A binder at this site on the DUF4363 domain-containing protein from Bacillales faces a mixed chemical problem. It must cover greasy helical surfaces, rich in leucine, while satisfying the charged side chains and exposed backbone groups between them. All structures and binding effects here were computed, not measured, and may be mistaken.

Target sequence: MVKRISLMLLAFIVLSGCSTGSKEFKVQMNAIEQQLISEDWEALSPQLNTLVEAYDKNKWKIQLLGDEGEYERLYESINRLRAAVDSKDAESASLELATLKTIVQDIYSL

Starting minibinder: LLRELKAEVKKIAEEDDDPSVAIFLLMILDYIEERKEIRKARRQPPPGGMSVEDQQREQLYQDFLNKVKKKKHQ

The binder had three helices. Edits always refer to the binder, and the residues it touched belong to the target. Each variant was made from the best design so far and ranked against it.

## Variant 1: positions 25 and 32

Leu25Trp and Ile32Phe enlarged two helix 2 residues, which had touched target Leu10 and Ala11, and Leu65, respectively. The ranking hardly moved, and neither edit was kept. Phe32 also reached Leu110, but Trp25 only grazed Met8, so gains and losses may have cancelled.

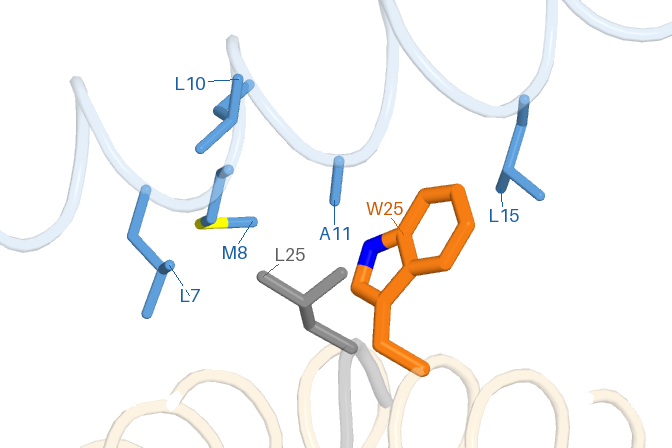
Leu25Trp near target Met8, Leu10 and Ala11, with the old side chain gray, the new one orange and target residues blue. These views use one predicted model apiece and draw its polar contacts as dashes; the text follows the consensus of the predictions, so the two can differ.

## Variant 2: positions 31 and 39

Tyr31Arg came with Arg39Asn. Tyr31 had rested on target Leu110, while Arg39 paired with Glu70 and hydrogen-bonded to the Leu65 and Asp106 backbones. The variant ranked better, and both edits stayed. Arg31 still touched Leu110, and Asn39 bonded to Glu70 and the Asp106 backbone. Binder Arg35 took up the old Arg39 contacts, suggesting that one arginine sufficed there.

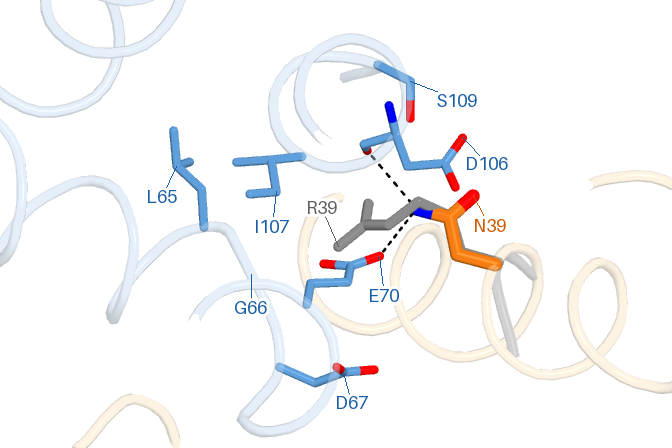
Arg39Asn beside target Leu65, Glu70 and Asp106.

## Variant 3: positions 12 and 43

Ile12Glu altered a helix 1 contact with target Lys3 and Leu7, and Arg43Tyr replaced an arginine salt-bridged to Asp67 and Glu70. This pair ranked worse. No reliable binding arrangement emerged; either charge against leucine or lost salt bridges could have been responsible.

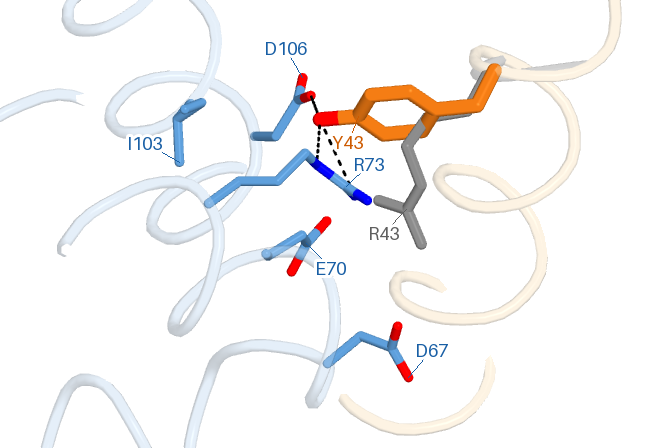
Arg43Tyr near target Asp67, Glu70 and Arg73.

## Variant 4: positions 31 and 35

Arg31Tyr restored tyrosine at target Leu110, and Arg35Gln replaced the arginine holding Glu70 and the Leu65 and Asp106 backbones. The result ranked far worse, and the binder could not be placed with confidence. Removing both positive charges may have left this acidic region poorly matched.

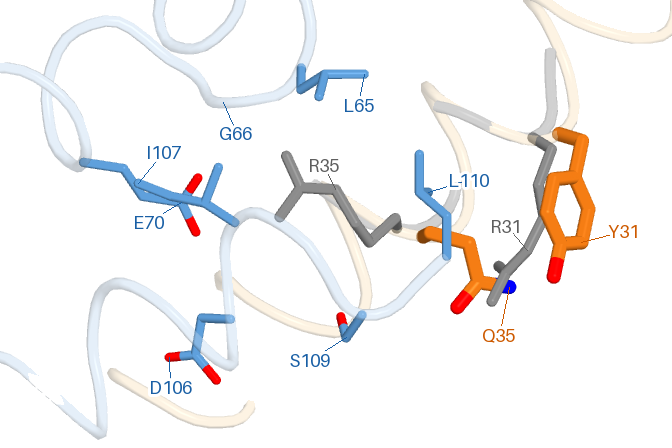
Arg35Gln and Arg31Tyr near target Glu70, Asp106 and Leu110.

## Variant 5: positions 12 and 35

Ile12Asn changed the contact with target Lys3 and Leu7, while Arg35Leu changed the partner of Glu70 and the nearby backbone. This too ranked far worse, with no trustworthy complex. Plausibly, asparagine suited the greasy patch poorly, or leucine left polar groups unsatisfied.

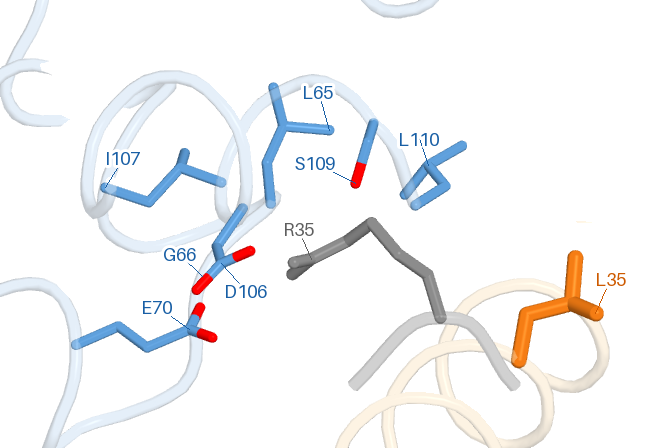
Arg35Leu near target Leu65, Glu70 and Asp106.

## Variant 6: positions 35 and 71

Arg35Asn shortened that same partner of target Glu70, and Lys71Tyr replaced a helix 3 lysine lying on Ile37. Together they ranked better and were carried forward. Asn35 hydrogen-bonded to Ser109 and touched Leu110, while Tyr71 covered Ile37 and Ser38. Either could have helped, and the salt bridge from position 35 was evidently dispensable here.

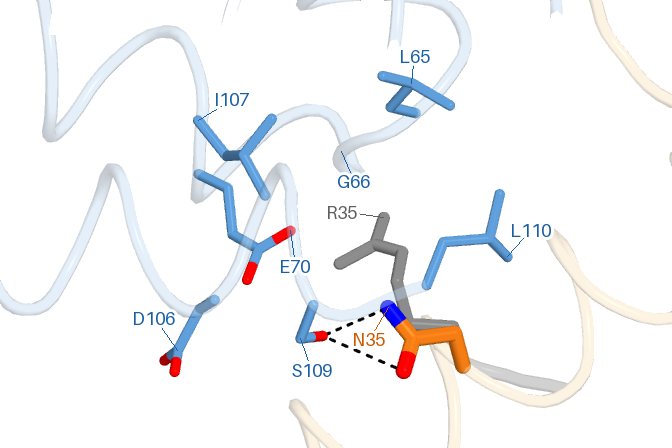
Arg35Asn near target Glu70, Ser109 and Leu110.

## Variant 7: positions 31 and 35

Arg31Tyr and Asn35Arg restored the starting residues at contacts with target Leu110 and Ser109. The reversal ranked worse. Tyr31 still touched Leu110, and Arg35 made backbone hydrogen bonds but neither bonded to Ser109 nor paired with Glu70. Its charge may have been poorly compensated, though the tyrosine could also be responsible.

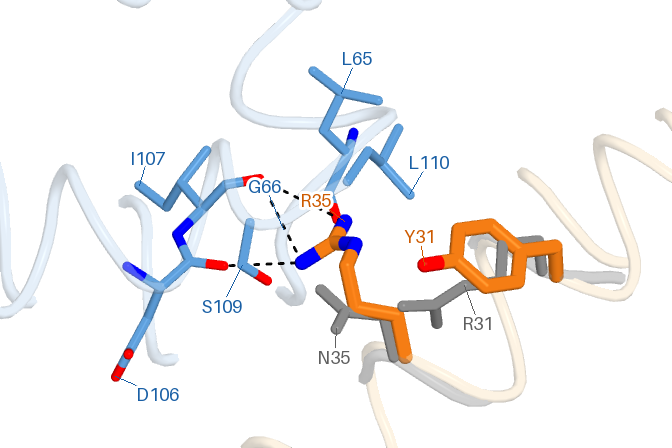
Asn35Arg and Arg31Tyr beside target Asp106, Ser109 and Leu110.

## Variant 8: position 21

Val21Leu lengthened a helix 2 side chain resting on target Leu7 and Met8. It ranked about level, so valine stayed. Leucine touched the same partners, suggesting that either size fitted.

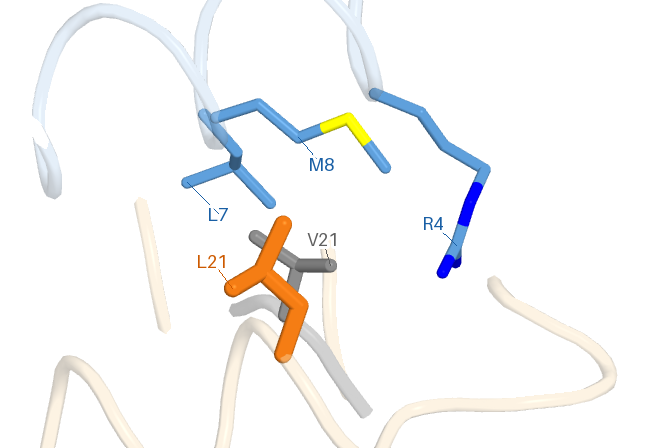
Val21Leu against target Leu7 and Met8.

## Variant 9: position 2

Leu2Ala trimmed a helix 1 residue that by now only brushed target Leu64. The smaller residue ranked better and was kept. Alanine made equally little contact, so the interface does not explain the gain.

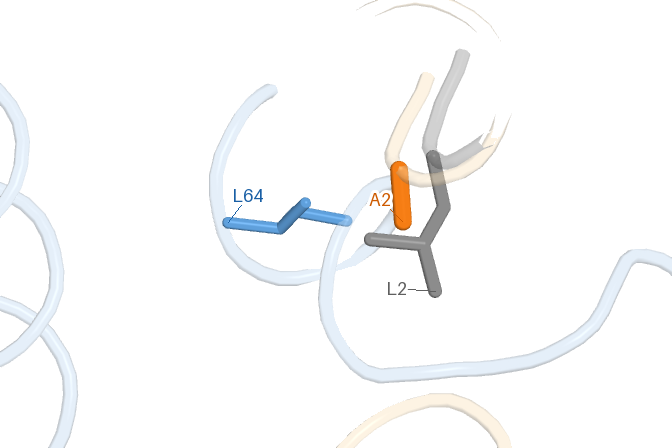
Leu2Ala near target Leu64.

## Variant 10: positions 32 and 43

Ile32Val shortened a side chain nestled among target Leu64, Leu65 and Leu110, and Arg43His replaced the partner of Asp67 and Glu70. The variant ranked far worse and yielded no dependable placement. Valine fills less space and histidine is mostly uncharged, so either edit might have removed an anchor.

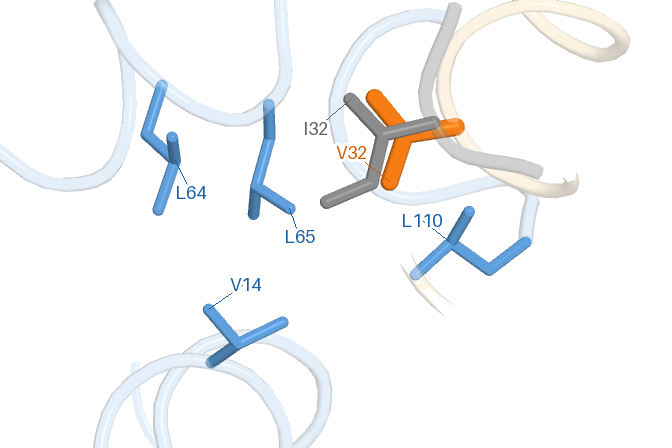
Ile32Val among target Leu64, Leu65 and Leu110.

## Variant 11: positions 5 and 53

Leu5Ile reshaped a contact with target Leu10. Glu53Asn replaced a helix 3 glutamate that paired with Arg73 but sat near the negative Asp106. The ranking was essentially unchanged, and both were dropped. Ile5 only skimmed Leu10 and Leu64, while Asn53 hydrogen-bonded to Asp106, perhaps relieving repulsion at the cost of a salt bridge.

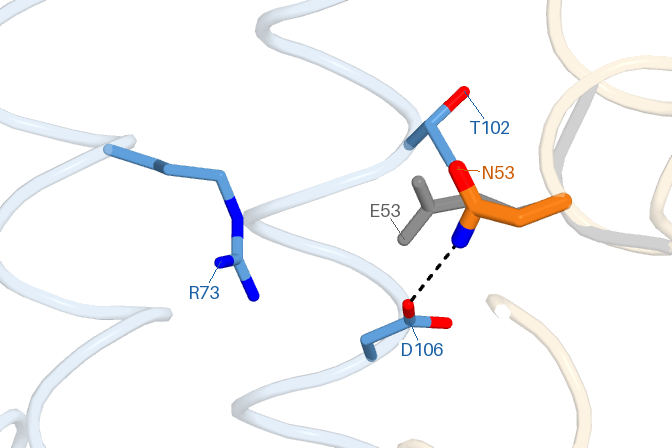
Glu53Asn near target Arg73, Thr102 and Asp106.

## Variant 12: position 64

Phe64Leu replaced a helix 3 ring lying against target Glu33, Leu36, Ile37 and Ser94. It ranked worse. The leucine reached Leu97 but lost Leu36 and Ile37, probably covering this patch less fully.

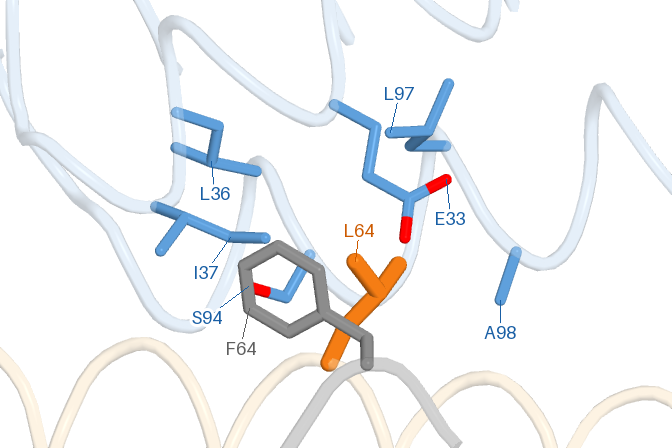
Phe64Leu among target Leu36, Ile37, Ser94 and Leu97.

## Variant 13: positions 31 and 61

Arg31His changed the contact with target Leu110, and Tyr61Leu the helix 3 contact with Ser94 and Leu95. The combination ranked worse. Both new residues kept the same partners, leaving the cause unclear.

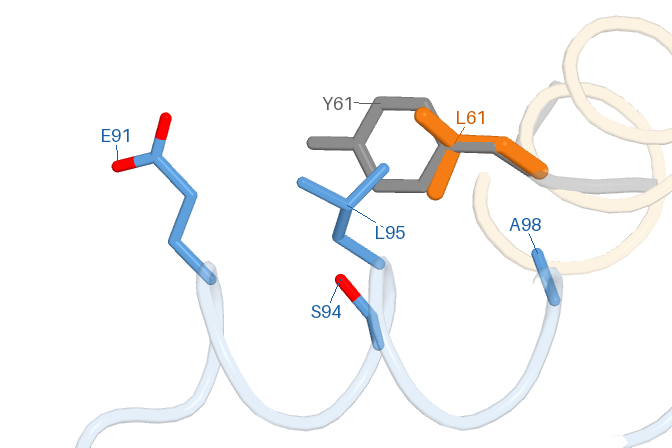
Tyr61Leu beside target Ser94 and Leu95.

## Variant 14: position 15

Glu15Asp shortened a loop residue salt-bridged to target Lys3. The ranking held steady, and glutamate remained. Aspartate preserved the bridge, presumably because a flexible lysine can reach either acid.

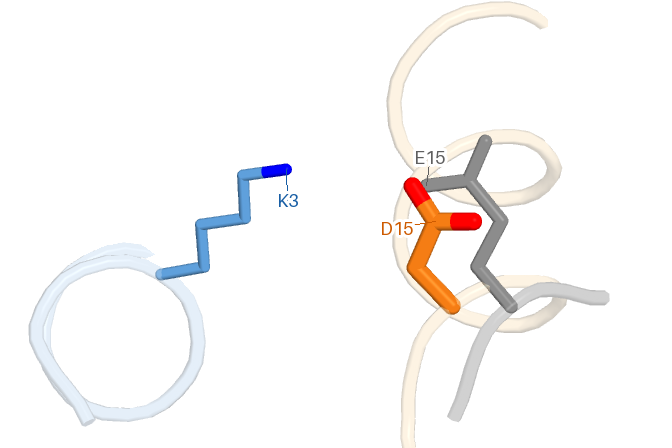
Glu15Asp beside target Lys3.

## Variant 15: positions 36 and 60

Lys36Gln altered a helix 2 residue lying along target Leu65, Gly66 and Asp67 and bonded to the Leu64 backbone. Leu60Asn altered a helix 3 contact with Ala98 and Lys101. This variant ranked better and became the best design so far. Gln36 added a bond to the Leu65 backbone, and Asn60 bonded to Thr102 and Gln105. Amides both donate and accept hydrogen bonds, which probably suited one or both sites.

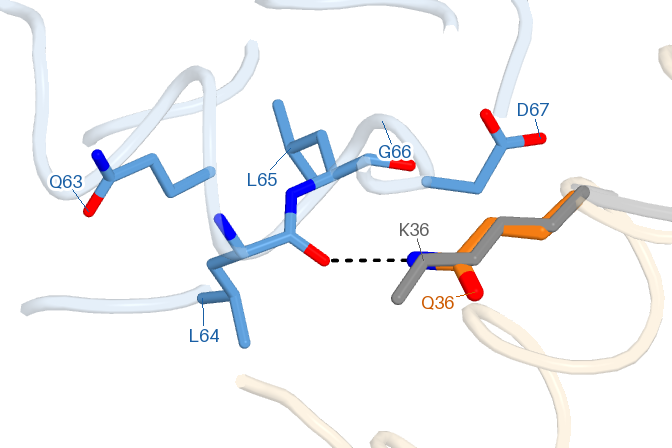
Lys36Gln along target Leu64, Leu65, Gly66 and Asp67.

## Variant 16: positions 21 and 64

Val21Leu, at target Leu7 and Met8, was now combined with Phe64Leu, at the patch around Leu36 and Ile37. They ranked about even with the best design so far and were not kept. Position 21 held its contacts, and this time the leucine at 64 retained Ile37, which may explain why it was tolerated.

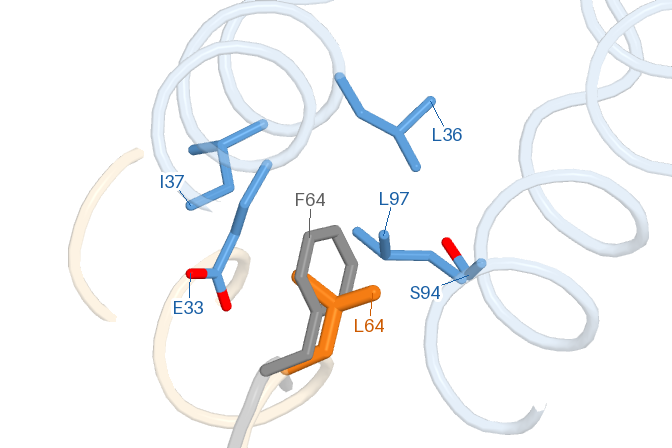
Phe64Leu near target Glu33, Ile37 and Ser94.

## Variant 17: position 32

Ile32Leu moved the branch point of the side chain among target Leu64, Leu65 and Leu110. Alone, it ranked far worse. Leucine missed target Leu64, while binder Gln36 and Lys40 lost packing against Leu65 and Asp67, respectively. Shape, beyond greasiness, seemed to matter here.

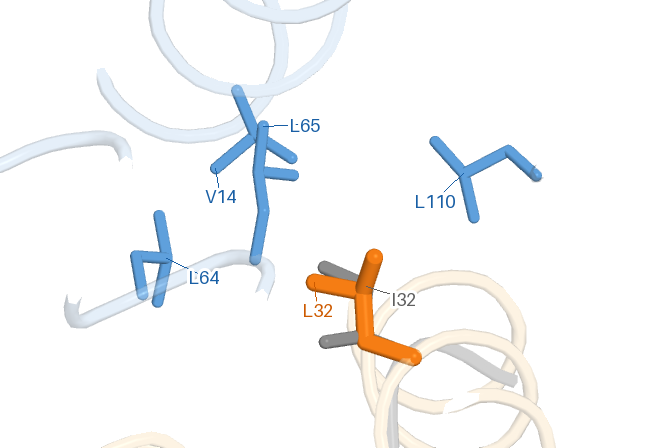
Ile32Leu among target Leu64, Leu65 and Leu110.

## Variant 18: position 12

Ile12Leu made the same swap against target Lys3 and Leu7. The ranking barely shifted, so isoleucine stayed. Leucine kept both partners, suggesting a patch tolerant of either shape.

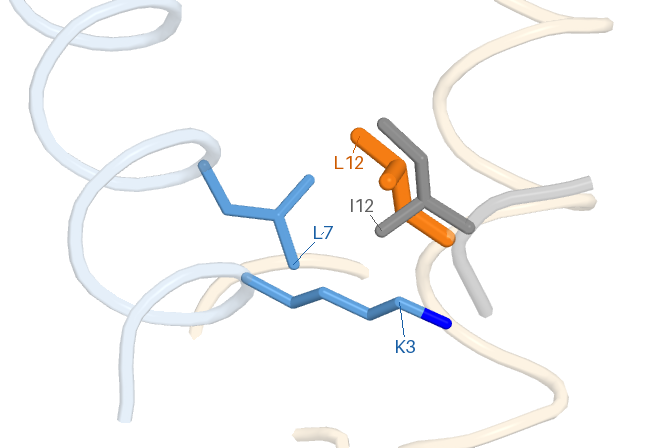
Ile12Leu against target Lys3 and Leu7.

## Variant 19: positions 1 and 12

Leu1Met changed the binder's first residue, which touched target Gln63 and Leu64, alongside Ile12Leu at Lys3 and Leu7. The pair ranked better and was kept. Both positions retained their partners. Since Ile12Leu alone had been neutral, methionine probably contributed, though the contacts do not show how.

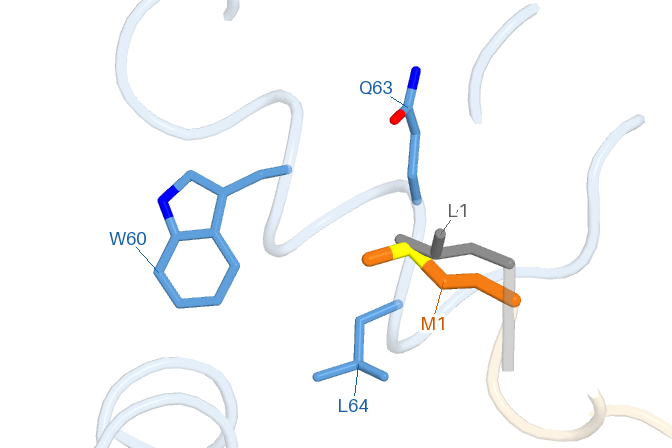
Leu1Met near target Trp60, Gln63 and Leu64.

## The overall best design

Variant 19 ranked far better than the start, with a confidently predicted interface. It carried Leu1Met, Leu2Ala, Ile12Leu, Tyr31Arg, Arg35Asn, Lys36Gln, Arg39Asn, Leu60Asn and Lys71Tyr.

Final sequence: MARELKAEVKKLAEEDDDPSVAIFLLMILDRIEENQEINKARRQPPPGGMSVEDQQREQNYQDFLNKVKKYKHQ

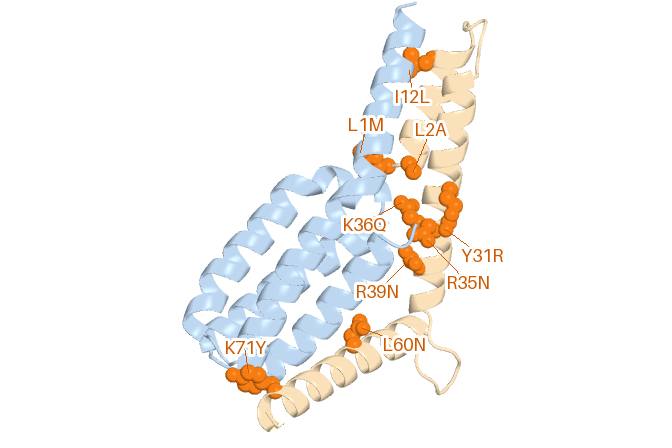
The final complex, with the target pale blue, the binder pale orange and side chains that differ from the start as orange spheres.

## What this target wants

The predictions favor hydrophobic anchors matched to their patches. The clearest was binder Ile32 among target Leu64, Leu65 and Leu110. Binder Phe64 was the safer choice against target Leu36 and Ile37, although leucine was tolerated in one setting. Binder positions 12 and 21, against target Leu7, accepted alternative aliphatic residues.

Between these patches, the predictions favor neutral amides: binder Asn35 at target Ser109, Gln36 along the Leu64 to Gly66 backbone, Asn39 at the Asp106 backbone, and Asn60 at Thr102 and Gln105. They also favor binder Arg43 facing target Asp67 and Glu70, Arg31 at Leu110, and tyrosines at 61 and 71 over Leu95 and Ile37. All were tested in pairs, so their individual worth remains uncertain.

Above all, the predictions argue against leucine at binder position 32. More tentatively, they discourage valine there, polar residues at 12, glutamine or leucine at 35, and giving up the arginines at 31 and 43.